Student: The target is a DUF2190 domain-containing protein from Pseudomonas, with this sequence: MATNYVSTGETTTLPAPTGGSVAGSPQVINDLAVMPLQSGSKGTLIVYRTGGNWSVPADAALKAGMKASVKAGALVLAGTADSAPYGKLLTDSVGGYAEVLIVQ

The starting antibody Fv, numbered sequentially along each chain, is: VH: EVQLVESGGGLVQPGGSLRLSCAASGFTLSYYFIHWVRQAPGKGLEWVASIFDGVGFTYYADSVKGRFTISADTSKNTAYLQMNSLRAEDTAVYYCARDRSRPRFEYWGQGTLVTVSS VL: DIQMTQSPSSLSASVGDRVTITCRASQSIGNYLAWYQQKPGKAPKLLIYSASSLQSGVPSRFSGSRSGTDFTLTISSLQPEDFATYYCQQVYGNPLTFGQGTKVEIK

Predicted complex (target, then binder):
Amino acid sequence: MATNYVSTGETTTLPAPTGGSVAGSPQVINDLAVMPLQSGSKGTLIVYRTGGNWSVPADAALKAGMKASVKAGALVLAGTADSAPYGKLLTDSVGGYAEVLIVQ
Amino acid sequence: EVQLVESGGGLVQPGGSLRLSCAASGFTLSYYFIHWVRQAPGKGLEWVASIFDGVGFTYYADSVKGRFTISADTSKNTAYLQMNSLRAEDTAVYYCARDRSRPRFEYWGQGTLVTVSS
Amino acid sequence: DIQMTQSPSSLSASVGDRVTITCRASQSIGNYLAWYQQKPGKAPKLLIYSASSLQSGVPSRFSGSRSGTDFTLTISSLQPEDFATYYCQQVYGNPLTFGQGTKVEIK
């Protein structure tokens, strides 16, 4: 019997990285794709979601089912310079927004 | 505290130009969509333009495309609406508003009046 | 473009009345709808977001609901400060569009 369970891992509390965190703005911390639940400056303990479907700013070329990276708080095409892998779209980008599933 | 303050409204002749400013405080502008919404005297609300400056997304209502340009200066935490080739129907109070994750415009400025008249 | 058909355009009501305002979207917008209150000379104030979620600081007499593409704002017991114009806004996508407004007046 596994006795090493800690939590579902659906949330985690981490100090905000350099540049801080903004609530609702998609972010990658090292390789962990997250959604900050609060805003805070570097070092502030923030609760992050590690999964879920989120409405966020998104490049107009993104379509449902595509993988996407994050840059500057928005979804961009995978492979965009200075971006990090984040998840997959559950909708097309419409009007500058899309729904993204965080995929680790 | 989050605040948005519009400025730059005034009286201008048809065909003229005007630049509106939306000065933001209490948050970093480039992490949010900033919208311009206008209201003609005695009329309803009309969305005009939006910017997400972090990656340069801009959107315009058809009624203003080619005449208005939305921009932002992150160093001044300020968004702008450059209005060219103004027409009488552009007469309105212009509000700026903020959203993050599909709009709920919980923060609005006080508005700035633009009057386009001979 | 997504059109928002708001009704009625105006209504008269007394303090204590139950007031219902509706918006219909021309296509599916999910729960991406907001309700605003606006008083003369003031910026709009957010009341309801995501069709039914009450904005912080807004009295609980305000509520929102959705049935398909039909959205309803309800004021359960109208108060003197509630006489204003109300707007719905679809926030699904650009162009962001508002309903035409409903003016709530003293009877």

Tutor: All structures and effects on binding here are computed from a prediction of the interface, not measured.

Student: How does heavy-chain S30G+F33Y compare with the starting design?

Tutor: It probably outperforms it, and becomes the running best. In CDR-H1, Y33 keeps the phenylalanine's packing against target P57, G96 and Y97 and adds a hydrogen bond to the G96 backbone. G30 only grazes target A72, while neighbouring Y31 gains packing on target A72 and G73. The new hydroxyl plausibly helps, though either mutation could contribute.

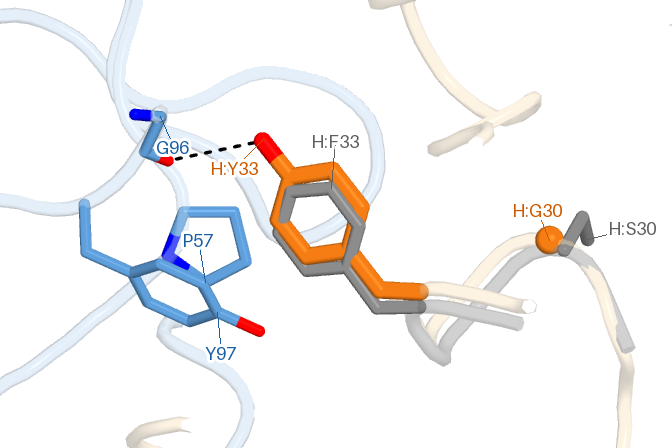
Heavy-chain F33Y and S30G are shown with target P57, G96 and Y97, with old side chains gray, new ones orange and target residues blue. In every panel, a dashed line is a polar contact in that particular model; the description keeps to bonds found in a majority of the models.

Student: Might the light-chain G30K+N94D variant be expected to bind more poorly?

Tutor: No; binding should be similar, so the running best stays. K30 in CDR-L1 forms a salt bridge with target E99, but D94 in CDR-L3 loses most of the asparagine's contact with target G95. The effects may cancel, or both may be small.

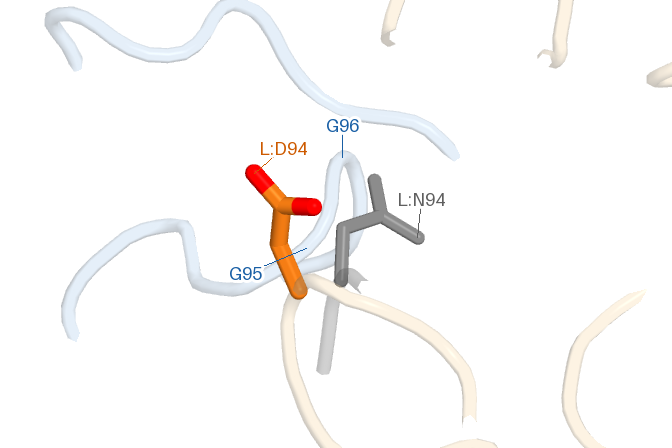
Light-chain N94D is shown with target G95 and G96.

Student: Does the heavy-chain S101H variant bind more tightly than the running best?

Tutor: No, it is predicted to bind about as tightly, and is not kept. This CDR-H3 position trades a backbone hydrogen bond with target S55 for packing on target G24. Light-chain Y32 also loses its hydrogen bond to target E99.

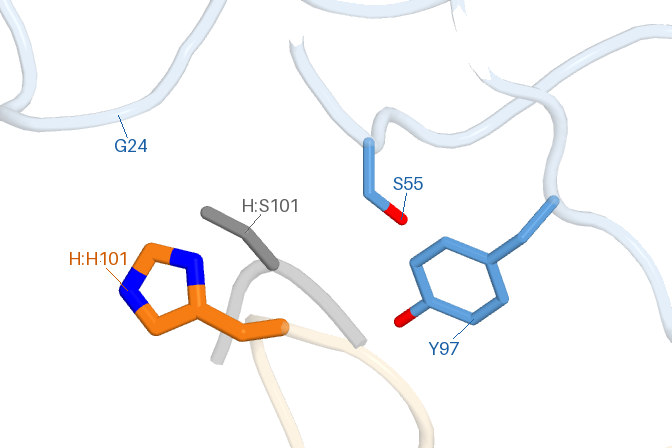
Heavy-chain S101H is shown with target G24, S55 and Y97.

Student: Which way does binding move with heavy-chain Y33L+F57Q+Y59R?

Tutor: Sharply downward, by prediction. Besides Y33, this removes the CDR-H2 rings that rested on target A58, D59 and A74 (F57) and on target G96 (Y59). The variant cannot be placed reliably on the target, so its new contacts are unknown.

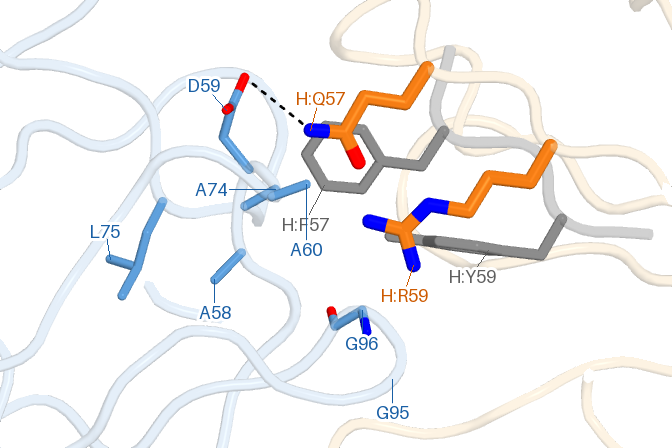
Heavy-chain F57Q and Y59R are shown with target A58, D59, A60, A74, L75, G95 and G96.

Student: Evaluate heavy-chain T28P+F52Y with light-chain L96W.

Tutor: It probably outperforms the running best, and replaces it. Y52 in CDR-H2 still lies against target P57 and A74, and now hydrogen-bonds to the backbone of A72 and G73. W96 in CDR-L3 reaches target G95 and Y97, where leucine made no lasting contact, while P28 just brushes target V22. Heavy-chain H35 and Y59 gain hydrogen bonds to target Y97 and the G96 backbone, respectively. The aromatic mutations look useful, but neither is isolated.

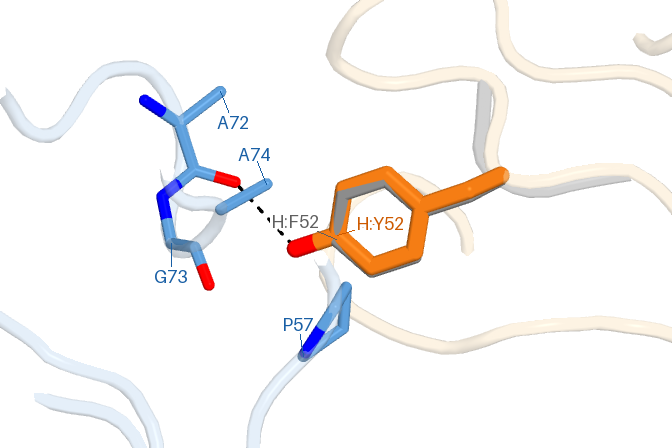
Heavy-chain F52Y is shown with target P57, A72, G73 and A74.

Student: Should we expect poorer binding from heavy-chain P28F+Y31N+D99R?

Tutor: Yes, much poorer binding is expected. Y31 covered target V22, A72 and G73, whereas the smaller asparagine scarcely reaches V22. R99 in CDR-H3 still touches target Y97 but lacks the aspartate's hydrogen bond, and F28 finds no stable partner. Lost packing and lost hydrogen bonding may both matter.

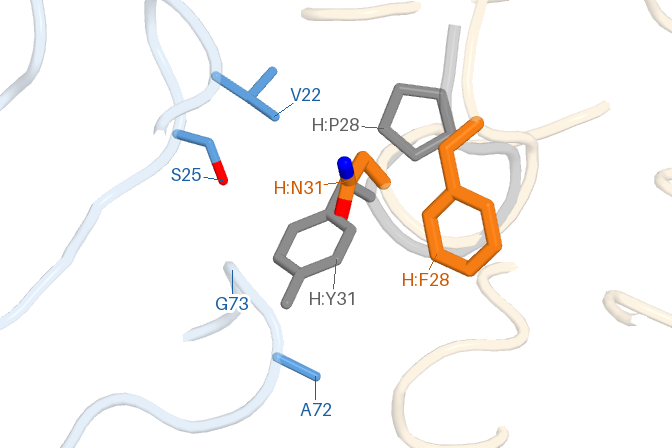
Heavy-chain Y31N and P28F are shown with target V22, S25, A72 and G73.

Student: Does heavy-chain S101H tighten binding on the present running best?

Tutor: Yes, tighter binding is predicted, and this becomes the running best. Serine only rested against target S55. Histidine packs on target G24 and P57, hydrogen-bonds to S25, and bonds to S55 through its own backbone. The same mutation made little difference earlier, so the intervening mutations may have positioned the loop to use a ring that both packs and hydrogen-bonds.

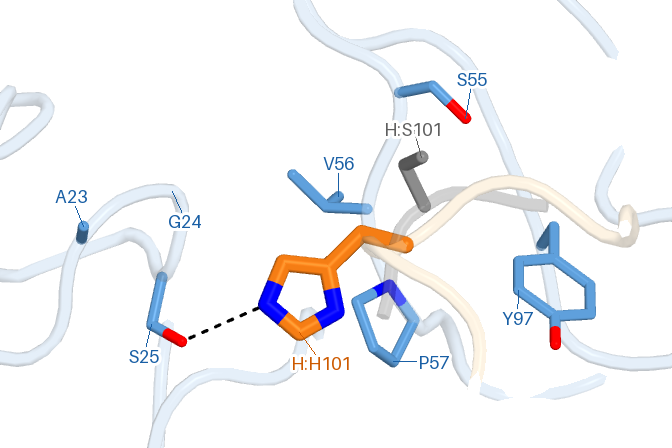
Heavy-chain S101H is shown with target A23, G24, S25, S55, V56, P57 and Y97.

Student: For heavy-chain Y31F+Y33L with light-chain N94D, what is the direction of any change?

Tutor: Downward: predicted binding deteriorates greatly. F31 preserves the tyrosine's contacts, but L33 holds only target Y97, giving up P57 and both the packing and the hydrogen bond at G96. D94 again loosens from target G95. Position 33 is the likeliest cause, since leucine offers neither a flat ring nor a hydroxyl.

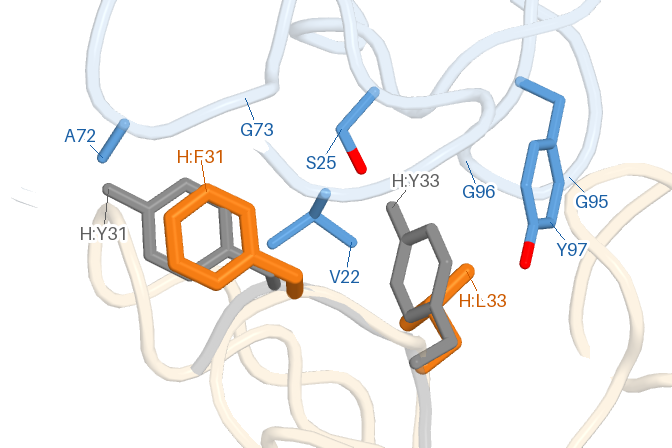
Heavy-chain Y31F and Y33L are shown with target V22, S25, A72, G73, G95, G96 and Y97.

Student: How does heavy-chain Y31W+Y33A+H101N fare against the running best?

Tutor: It probably underperforms by a wide margin. W31 retains only target V22, A33 has no persistent contact, and N101 retains only target G24. Heavy-chain Y52 switches its hydrogen bonding from the target's A72 and G73 backbone to Y97, perhaps shifting into the room alanine leaves.

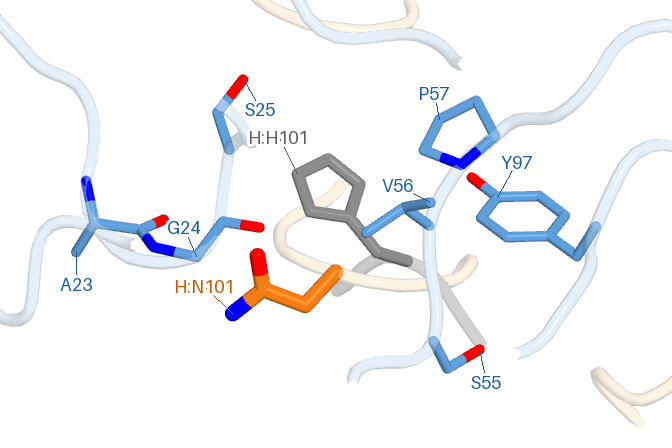
Heavy-chain H101N is shown with target A23, G24, S25, S55, V56, P57 and Y97.

Student: Might heavy-chain Y31D be expected to bind more poorly?

Tutor: Yes, it should bind far more poorly, and here a single mutation is responsible. Aspartate hardly touches target V22 and leaves A72 and G73, while heavy-chain H101 and R102 lose packing on target P57 and S55, respectively. A short, charged side chain seems ill suited to the nonpolar patch the ring covered.

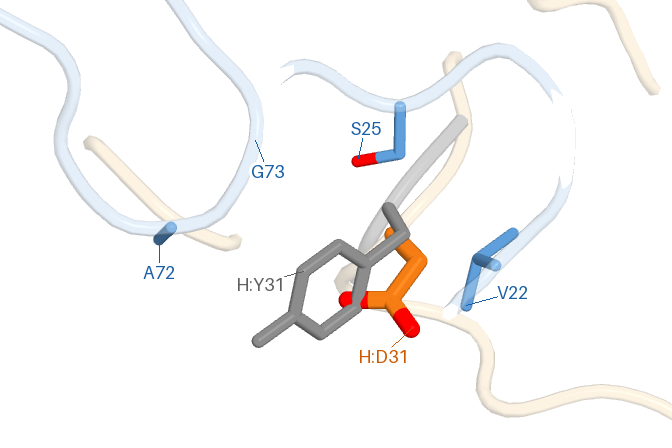
Heavy-chain Y31D is shown with target V22, S25, A72 and G73.

Student: Does heavy-chain Y32N with light-chain Y32F bind more tightly?

Tutor: No, much less tightly, according to the prediction. Heavy-chain N32 loses the tyrosine's packing on target V22 and its hydrogen bond to the A23 backbone. Light-chain F32 settles against target V94 but has no hydroxyl to offer E99. New contacts elsewhere apparently do not compensate, and the two mutations cannot be separated.

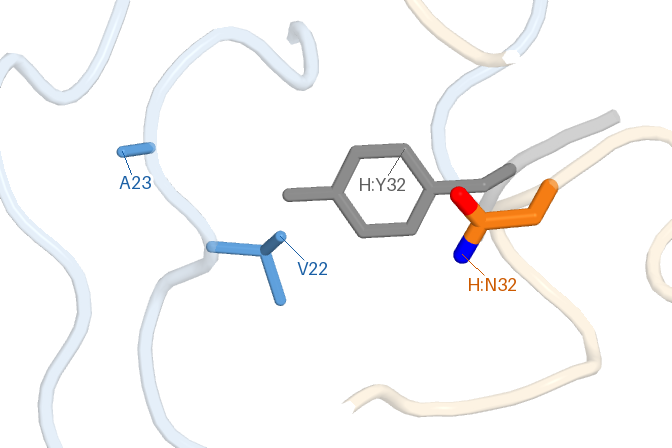
Heavy-chain Y32N is shown with target V22 and A23.

Student: In which direction does heavy-chain Y33V+H101Q move binding?

Tutor: Steeply downward, in the computed result. V33 touches only target Y97, and Q101 merely skims target A23, G24 and S55, without the histidine's hydrogen bonds. Both rings lay against target P57, and neither replacement does, which may explain part of the loss.

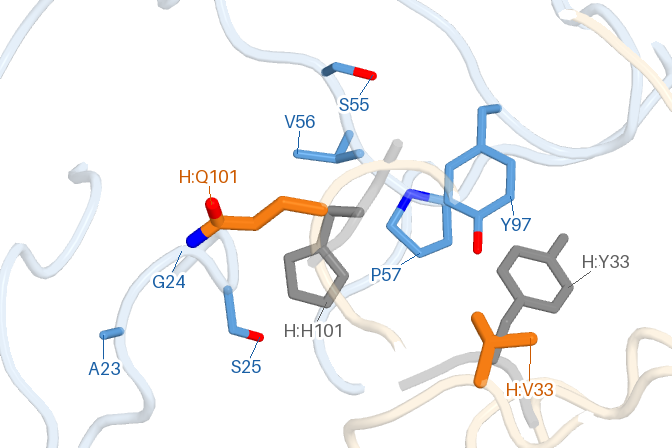
Heavy-chain H101Q and Y33V are shown with target A23, G24, S25, S55, V56, P57 and Y97.

Student: Evaluate heavy-chain G54D+V55F with light-chain G93A.

Tutor: It probably falls far below the running best. In CDR-H2, D54 loses a faint contact with target A72, while F55 keeps the valine's packing on target K71 and A74 and adds A72. A93 grazes target V94, as glycine did. These contacts do not explain the drop; replacing glycines might strain the loops, but that is conjecture.

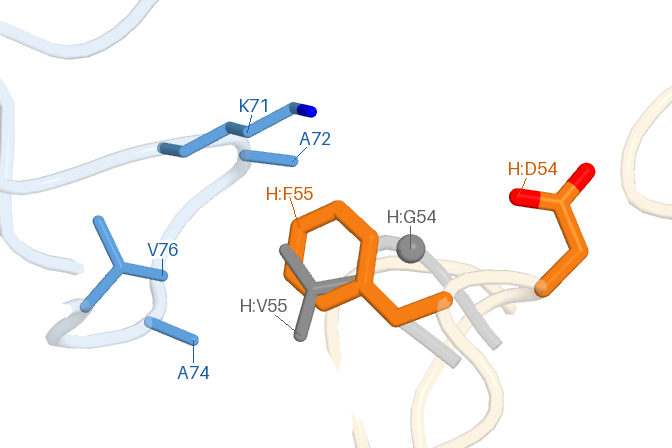
Heavy-chain V55F and G54D are shown with target K71, A72, A74 and V76.

Student: Would you expect weaker binding from heavy-chain Y33L+Y59S with light-chain Y92F?

Tutor: Yes, far weaker binding is expected, and no dependable bound arrangement emerges. Y33 and Y59 each packed on target G96 and hydrogen-bonded to its backbone, whereas Y92 had only a glancing contact with target V94. That makes the heavy-chain mutations the stronger suspects.

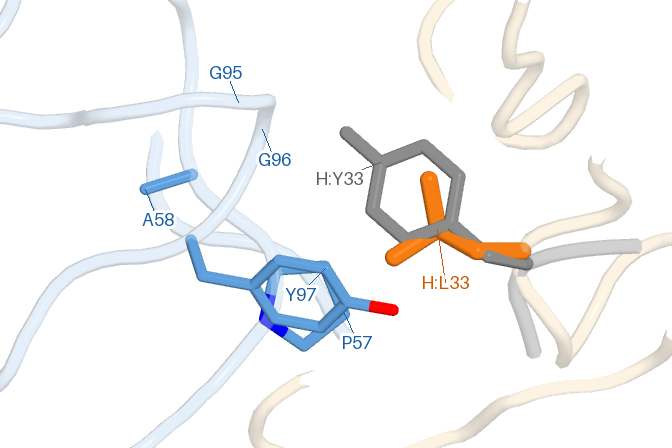
Heavy-chain Y33L is shown with target P57, A58, G95, G96 and Y97.

Student: Does the heavy-chain Y33F+Y59W variant bind more tightly?

Tutor: No, it is predicted to bind much less tightly. F33 keeps the tyrosine's packing, and W59 covers target G95 and G96 and adds A60. Yet neither hydrogen-bonds to the G96 backbone, and heavy-chain H35 loses its bond to target Y97. This suggests that rings alone are not enough here.

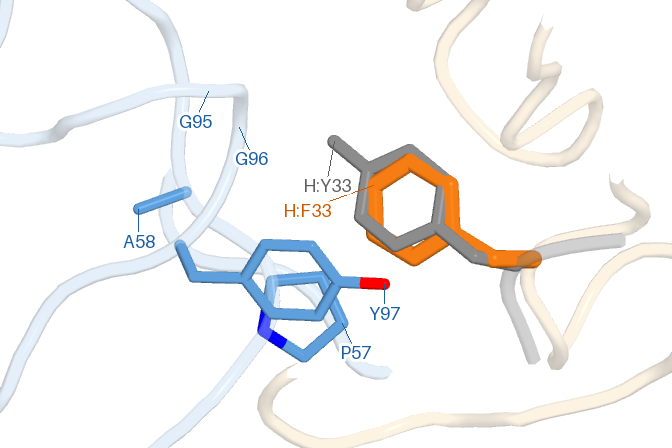
Heavy-chain Y33F is shown with target P57, A58, G95, G96 and Y97.

Student: Which design is best overall?

Tutor: The one carrying heavy-chain T28P+S30G+F33Y+F52Y+S101H and light-chain L96W. It is predicted to bind far better than the start, with a confidently modelled interface: VH: EVQLVESGGGLVQPGGSLRLSCAASGFPLGYYYIHWVRQAPGKGLEWVASIYDGVGFTYYADSVKGRFTISADTSKNTAYLQMNSLRAEDTAVYYCARDRHRPRFEYWGQGTLVTVSS VL: DIQMTQSPSSLSASVGDRVTITCRASQSIGNYLAWYQQKPGKAPKLLIYSASSLQSGVPSRFSGSRSGTDFTLTISSLQPEDFATYYCQQVYGNPWTFGQGTKVEIK

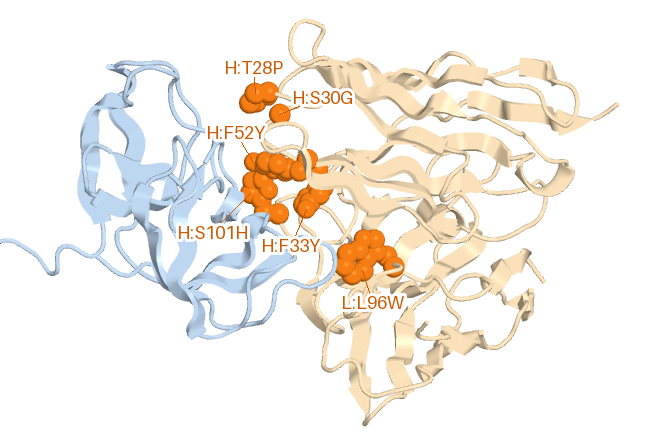
The final complex is shown with the target pale blue, the binder pale orange and side chains that differ from the start as orange spheres.

Student: What does this target want from a binder?

Tutor: The predictions favor aromatic rings laid over its small residues, with polar groups reaching its exposed backbone. Heavy-chain Y33 and Y59 meet target G96 this way, Y52 meets A72 and G73, and Y32 meets V22 and A23. Heavy-chain 31 suits a ring of tyrosine's size over target V22, A72 and G73, and histidine at heavy-chain 101 can span target G24, S25 and P57, given the right surroundings. Target Y97 is held by hydrogen bonds from heavy-chain H35 and D99 and by packing from light-chain W96.

They disfavor aspartate at heavy-chain 31, aliphatic side chains at heavy-chain 33, and giving up the hydroxyls around target G96. Only heavy-chain Y31D and S101H appear on their own, so the other preferences are inferred from combined mutations and contacts.